The binder covered a largely hydrophobic stretch of β-strands, together with the neighbouring helices and loops, on a Pvc16 N-terminal domain-containing protein from Gimesia. It was a 66-residue minibinder with four strands and a helix. All structures and binding outcomes described here came from computation, not measurement.

Target sequence: MKHDAINLVTIALRKRLDAALLDNDIPGNVFVGPVTDPNSSSAPLTLFLYRLAPNASLRNSERRVPSDTPTRVDVFRTSLSLDLYYMITAGSATSSTPLTSLGIVIQALQADPEIRGEAVNHELVRTTLDPLSTEEISRLWALFPNVDYRTTIAYLASPVWIDPAQPETNGTPVIDGEFRSGTKVTEDPR

Starting binder: MKLMFVLSDEENGNPEKISKETAKEILKNEDAIYIGKIDTEHTISTFYQVFYKGKYYFLQIIEEKN

Co-folded model of the target and the binder:
Amino acid sequence: MKHDAINLVTIALRKRLDAALLDNDIPGNVFVGPVTDPNSSSAPLTLFLYRLAPNASLRNSERRVPSDTPTRVDVFRTSLSLDLYYMITAGSATSSTPLTSLGIVIQALQADPEIRGEAVNHELVRTTLDPLSTEEISRLWALFPNVDYRTTIAYLASPVWIDPAQPETNGTPVIDGEFRSGTKVTEDPR
Amino acid sequence: MKLMFVLSDEENGNPEKISKETAKEILKNEDAIYIGKIDTEHTISTFYQVFYKGKYYFLQIIEEKN
């Protein structure tokens, strides 16, 4: 469950956006992923987690659990308190109501900025509109150099508590299996 | 299946798209720590805290589902 925190918050946020759109008769589901994905342009909105940052205000909670009388001694690693930075991007011009959809979700999050309850294991996460500067917009779209800009707003979800995984059995993920232009790699024949 | 790699400096937070080769270099270090994932019907994004060239970063690996 604790490794699920980013997933739970993202899915809960997506559901909040979907509900707001449905309440305003906008069909379809918010796409979760990068704007480069083919499913992004056909969705009313795209929700993408583009940055994690440590929550500096809660940094002292990253220390180990004291050994006095712990109910669990499951943290020899520090717990992390994170700020999750999301972008919400309008669908393409072929979507039915791209800019209206942004207005609807801004209003919904302003009216109820907290994500709470069973969907997030009874944690409390606050969403806050993050006004992007011109420089921040430019940096953000540098992630997607082959995609034309679509109207984007940003939200901060904080705090999100993570207990780091036990990595000894699953250290480095397998990322390879692809041949890249100009680079020759021996692929696994499986 | 399309992969995308995003690296952000833990302190300054400047997210940057990186190559697969760079991601492999970063991840050869056994200090990579799994933070979590986002798993939906169309995409899966996996998050690591990594130590690279004397700094901590968050690495996001995004994979298209078919």

Each step altered the parent sequence, meaning the best binder up to that point.

## Step 1: Position 17

With p.Lys17Tyr, the binder's predicted hold on the target loosened sharply. The loop lysine had only grazed target Leu143, and the tyrosine variant could not be placed reliably on the target. So light a contact did not explain so large a loss.

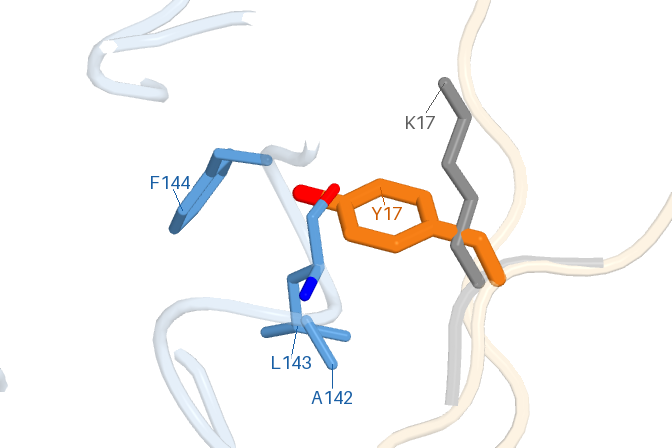
The p.Lys17Tyr variant is laid onto the parent's pose, with the old side chain gray, the new one orange, and target Ala142, Leu143 and Phe144 blue. Here and below, any dashes link polar atoms that lie close in one sampled model; only those that persist from model to model count as bonds in the text.

## Step 2: Positions 12 and 47

Adding p.Asn12Ala and p.Phe47Leu was expected to make binding little different, and neither was kept. Alanine brushed target Arg51 as asparagine had. In strand 3, leucine preserved the phenylalanine's contacts with target Ile6, Leu49 and Leu52, although binder Gln60 stopped packing against target Phe48. This aliphatic patch apparently did not require an aromatic partner.

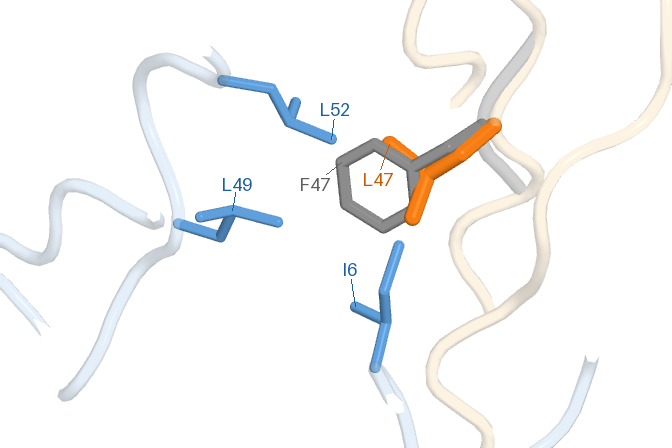
The p.Phe47Leu change is shown with target Ile6, Leu49 and Leu52.

## Step 3: Position 58

The change p.Phe58Tyr pushed predicted binding steeply downward. The strand 4 phenylalanine had rested against target Leu52, Ala53, Pro54 and Leu82, whereas tyrosine gave no dependable bound model. The added hydroxyl probably found neither room nor a hydrogen-bond partner among these nonpolar side chains.

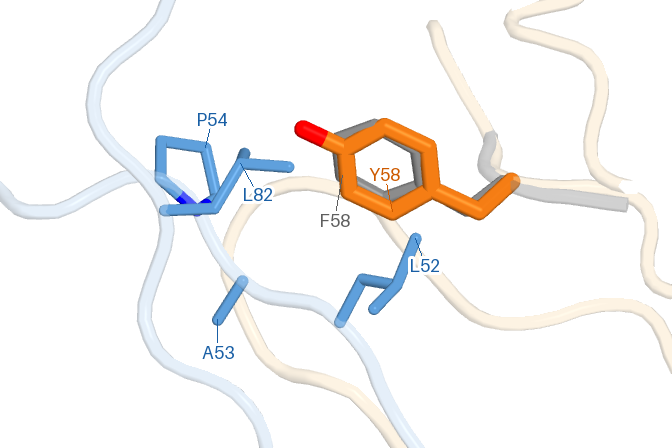
The p.Phe58Tyr variant is overlaid on the parent's pose beside target Leu52, Ala53, Pro54 and Leu82.

## Step 4: Position 31

With p.Asp31Glu, the modelled hold was essentially unchanged. Neither acidic side chain made a lasting contact from this loop. The binder shifted on the target without apparent benefit, and aspartate stayed.

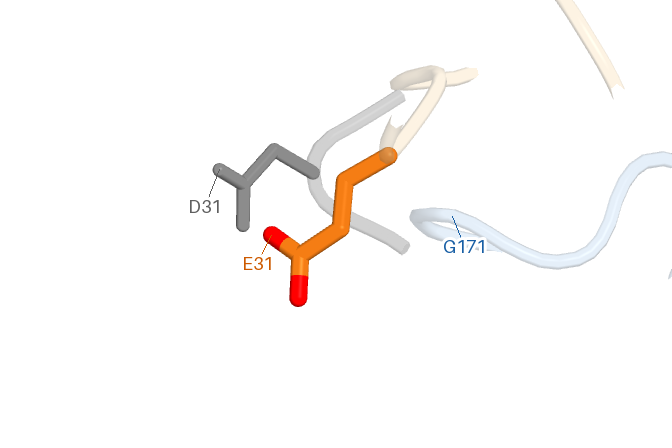
The p.Asp31Glu change is shown with target Gly171.

## Step 5: Positions 17 and 47

Adding p.Lys17Leu and p.Phe47Tyr was predicted to make binding much weaker. Yet leucine lay against target Leu143 and Pro145, where lysine had merely skimmed Leu143. Tyrosine retained the packing with target Ile6, Leu49 and Leu52 and added a hydrogen bond to the Leu49 backbone. These contacts did not explain the loss. Burying a hydroxyl or removing the lysine might have been costly, but the two effects could not be separated.

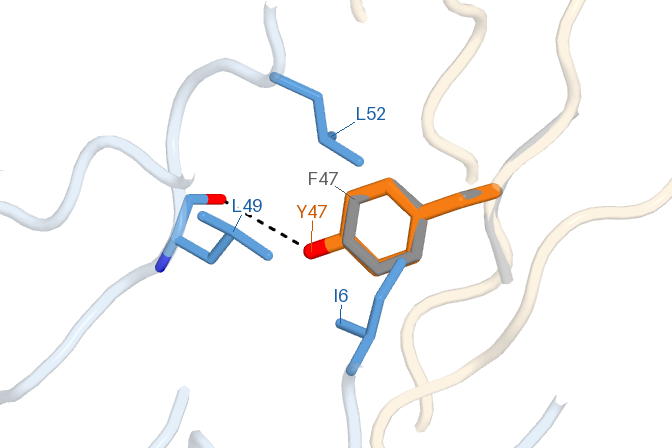
The p.Phe47Tyr change is shown with target Ile6, Leu49 and Leu52.

## Step 6: Positions 2 and 41

Together, p.Lys2Glu and p.Glu41Gln pushed computed binding downward. Binder position 2 had no stable target contact before or after. Binder Glu41 had formed a salt bridge from its loop to target Arg14, and neutral glutamine lost that contact. The missing charge pair was the likelier cause, though neither change was tested alone.

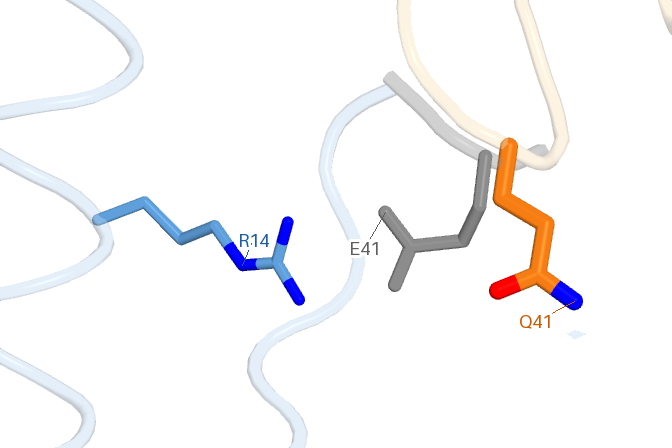
The p.Glu41Gln change is shown with target Arg14.

## Step 7: Position 60

With p.Gln60Val, the predicted hold slackened greatly. From strand 4, glutamine had leaned on target Phe48 and hydrogen-bonded to the backbone of target Leu49. The valine variant had no well-defined placement, plausibly because its short, branched side chain lacked both the reach and the amide for those interactions.

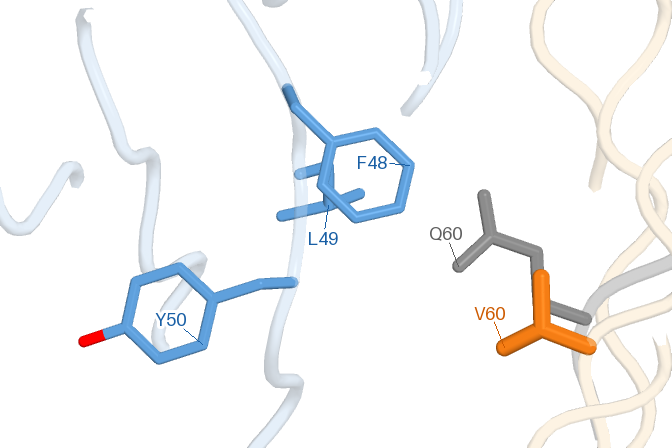
The p.Gln60Val change is shown with target Phe48, Leu49 and Tyr50.

## Step 8: Positions 6 and 61

Introducing p.Val6Gln and p.Ile61Ala was expected to make binding far weaker. Binder Val6 had made only glancing contact with target Tyr50 and Leu143, and binder Ile61 had no regular partner, yet no reliable complex emerged. Replacing two hydrophobic strand residues may have disturbed the binder's own fold, with either change or both responsible.

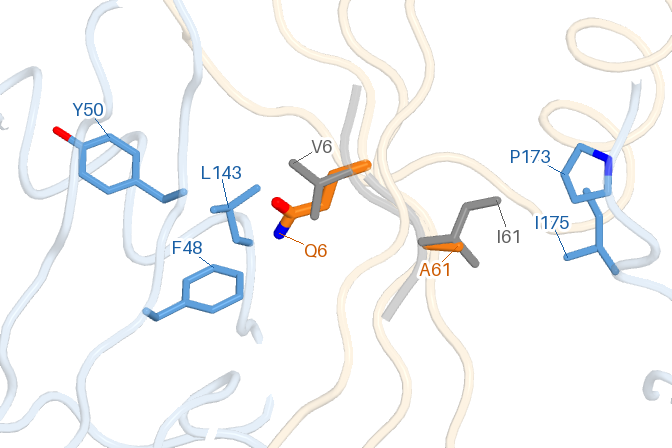
The p.Val6Gln and p.Ile61Ala variant is laid onto the parent's pose near target Phe48, Tyr50, Leu143, Pro173 and Ile175.

## Step 9: Positions 21 and 37

In effect, p.Glu21Arg and p.Lys37Arg moved predicted binding nowhere, and both were dropped. Position 21, in the binder's helix, had no persistent contact in either form. In strand 2, arginine kept the lysine's backbone-to-backbone hydrogen bond with target Asn7, which needed no particular side chain. An extra bond from its backbone to target Asp4 brought no evident gain.

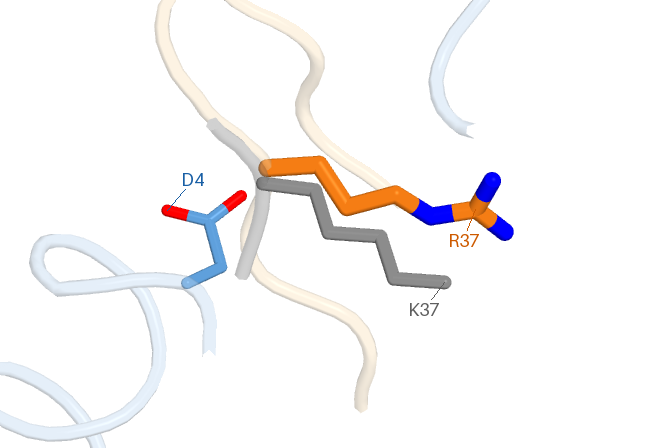
The p.Lys37Arg change is shown with target Asp4.

## Step 10: Positions 14 and 27

With p.Asn14Asp and p.Leu27Met, the computed hold stayed about the same, so the parent sequence stood. The loop asparagine had scarcely reached target Arg139, while aspartate packed against it and formed a salt bridge. Helix position 27 remained without a steady partner, and the binder's placement shifted. The new charge pair may only have repaid the cost of displacing water.

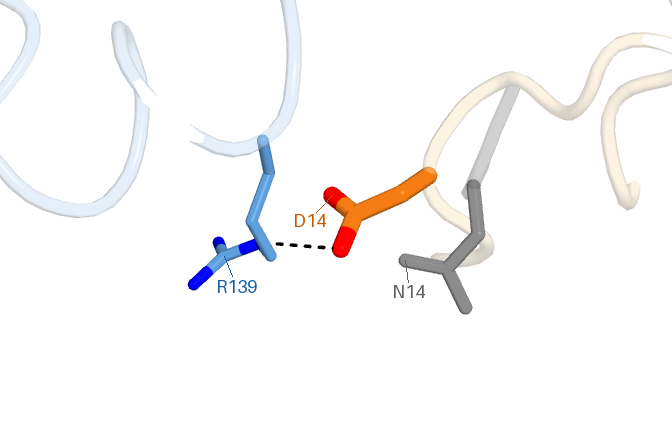
The p.Asn14Asp change is shown with target Arg139.

## Step 11: Positions 4 and 48

Adding p.Met4Gln and p.Tyr48Lys was predicted to weaken binding severely. The strand 1 methionine had covered target Leu143 and Phe144, while the strand 3 tyrosine had made no consistent contact. The variant could not be positioned with confidence. Glutamine may have suited that hydrophobic patch poorly, or lysine may have unsettled the binder's sheet.

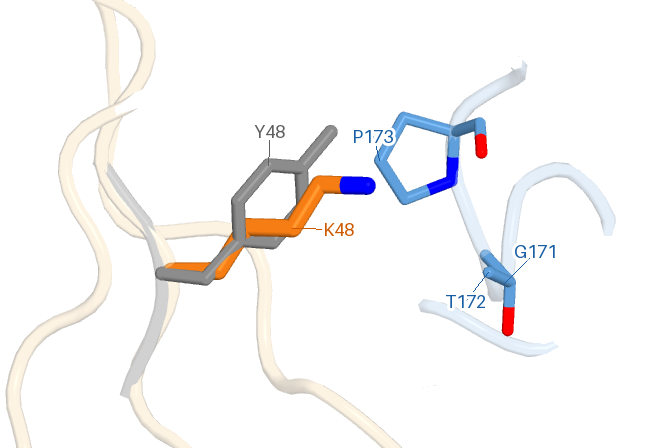
The variant carrying p.Tyr48Lys is overlaid on the parent's pose near target Gly171, Thr172 and Pro173.

## Step 12: Position 42

The change p.His42Asn pushed modelled binding neither way appreciably and was not retained. The loop histidine had touched target Phe31 and Asn39, and the smaller asparagine kept only Phe31. The contact with target Asn39 therefore seemed to contribute little.

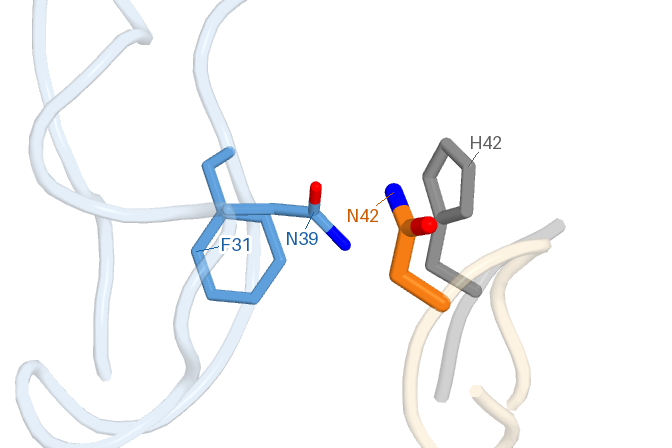
The p.His42Asn change is shown with target Phe31 and Asn39.

## Step 13: Positions 21 and 47

With p.Glu21Asp and p.Phe47Ser, the predicted hold loosened drastically, leaving no trustworthy bound arrangement. Binder Glu21 had lacked a steady contact, whereas binder Phe47 had sat against target Ile6, Leu49 and Leu52. Small, polar serine probably could not cover that patch as phenylalanine or leucine had, although aspartate might also have weakened the binder's helix.

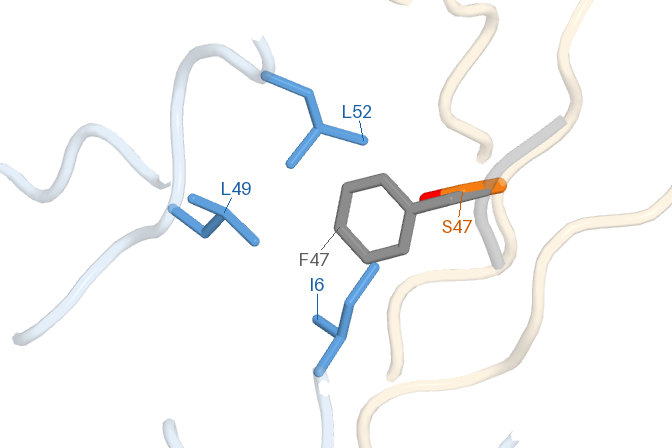
The variant carrying p.Phe47Ser is laid onto the parent's pose beside target Ile6, Leu49 and Leu52.

## Step 14: Position 3

Adding p.Leu3Tyr was expected to make binding tighter, and this variant became the parent sequence. The strand 1 leucine had made no lasting contact. Tyrosine packed against target Ile175 and Asp176 and hydrogen-bonded to the backbone of target Val174 and Asp176, while binder Lys20 and Lys24 also came to rest on Ile175. A ring tipped with a hydroxyl apparently suited this target loop, which offered both nonpolar surface and accessible backbone.

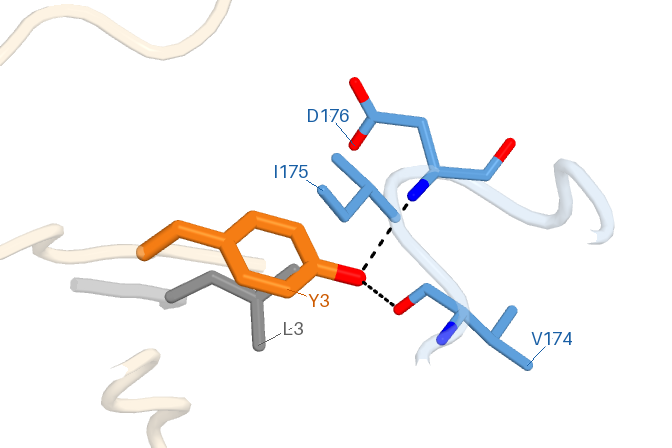
The p.Leu3Tyr change is shown with target Val174, Ile175 and Asp176.

## Step 15: Position 17

Applied to the new parent sequence, p.Lys17Tyr pushed predicted binding downward. Tyrosine packed against target Leu143, which lysine had only brushed, and the backbone of binder Asn12 gained a hydrogen bond to target Arg51. These gains left the decline unexplained, but every variant lacking this lysine had fared worse, suggesting a role for its charge or polarity.

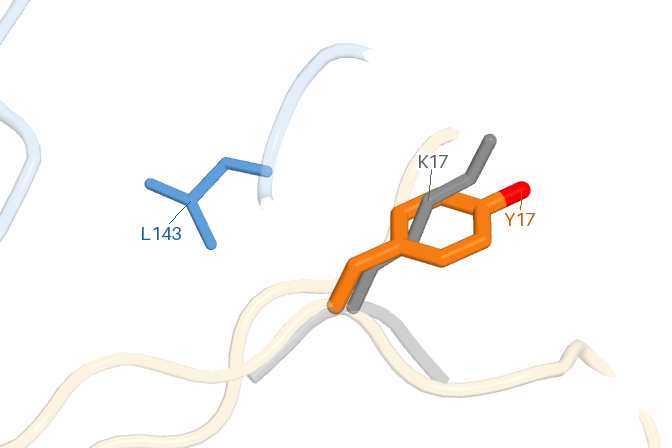
The p.Lys17Tyr change is shown with target Leu143.

## Step 16: Positions 8 and 33

With p.Ser8Asn and p.Ile33Arg, the modelled hold tightened, and both were kept. In strand 1, serine had grazed target Tyr50 and Arg51, whereas asparagine packed against Arg51 and hydrogen-bonded to the backbone of target Leu52. In strand 2, isoleucine had lacked a stable partner. Arginine lay against target Phe76 and Ala165 and hydrogen-bonded to the backbone of target Phe76, Thr78 and Asp163.

Elsewhere, binder Asp31 gained a salt bridge with target Arg72 and binder Ile35 met target Ile6, while binder Tyr3 lost its bond to the backbone of target Asp176. Hydrogen bonds to the target's main chain plausibly helped, but neither change could be credited alone.

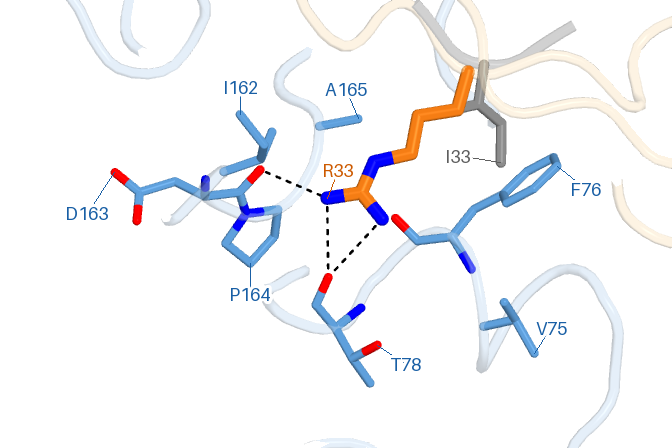
The p.Ile33Arg change is shown with target residues including Phe76, Thr78, Asp163 and Ala165.

## The resulting binder

The best design carried p.Leu3Tyr, p.Ser8Asn and p.Ile33Arg. It was predicted to bind far better than the starting binder, with a confidently modelled interface.

Final binder: MKYMFVLNDEENGNPEKISKETAKEILKNEDARYIGKIDTEHTISTFYQVFYKGKYYFLQIIEEKN

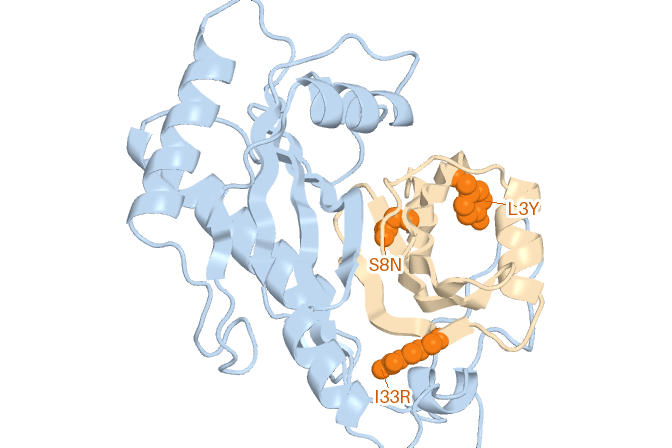
The whole final complex is shown with the target pale blue, the binder pale orange, and side chains that differ from the start as orange spheres.

## What the target favored

The predictions favored a hydrophobic centre: phenylalanine at binder position 58 against target Leu52, Ala53, Pro54 and Leu82, phenylalanine or leucine at 47 against target Ile6, Leu49 and Leu52, and probably methionine at 4 against target Phe144. An acidic residue at binder position 41, facing target Arg14, also appeared useful.

Around that centre, they favored side chains able to hydrogen-bond to the target's backbone, namely binder Gln60 and the pair Asn8 and Arg33. Tyrosine at position 3 helped when introduced, although it was not among the final model's main contacts, where binder Phe5, Lys20, Lys24, Leu27 and Ile61 covered target Ile175.

The predictions disfavored tyrosine at binder position 58, valine at 60 and replacement of Lys17. On the less certain evidence of paired changes, they also argued against polar residues at 4, 6 and 47, lysine at 48 and alanine at 61. Extra contacts alone did not guarantee a predicted gain, and both improvements came with new hydrogen bonds from binder side chains to the target's main chain.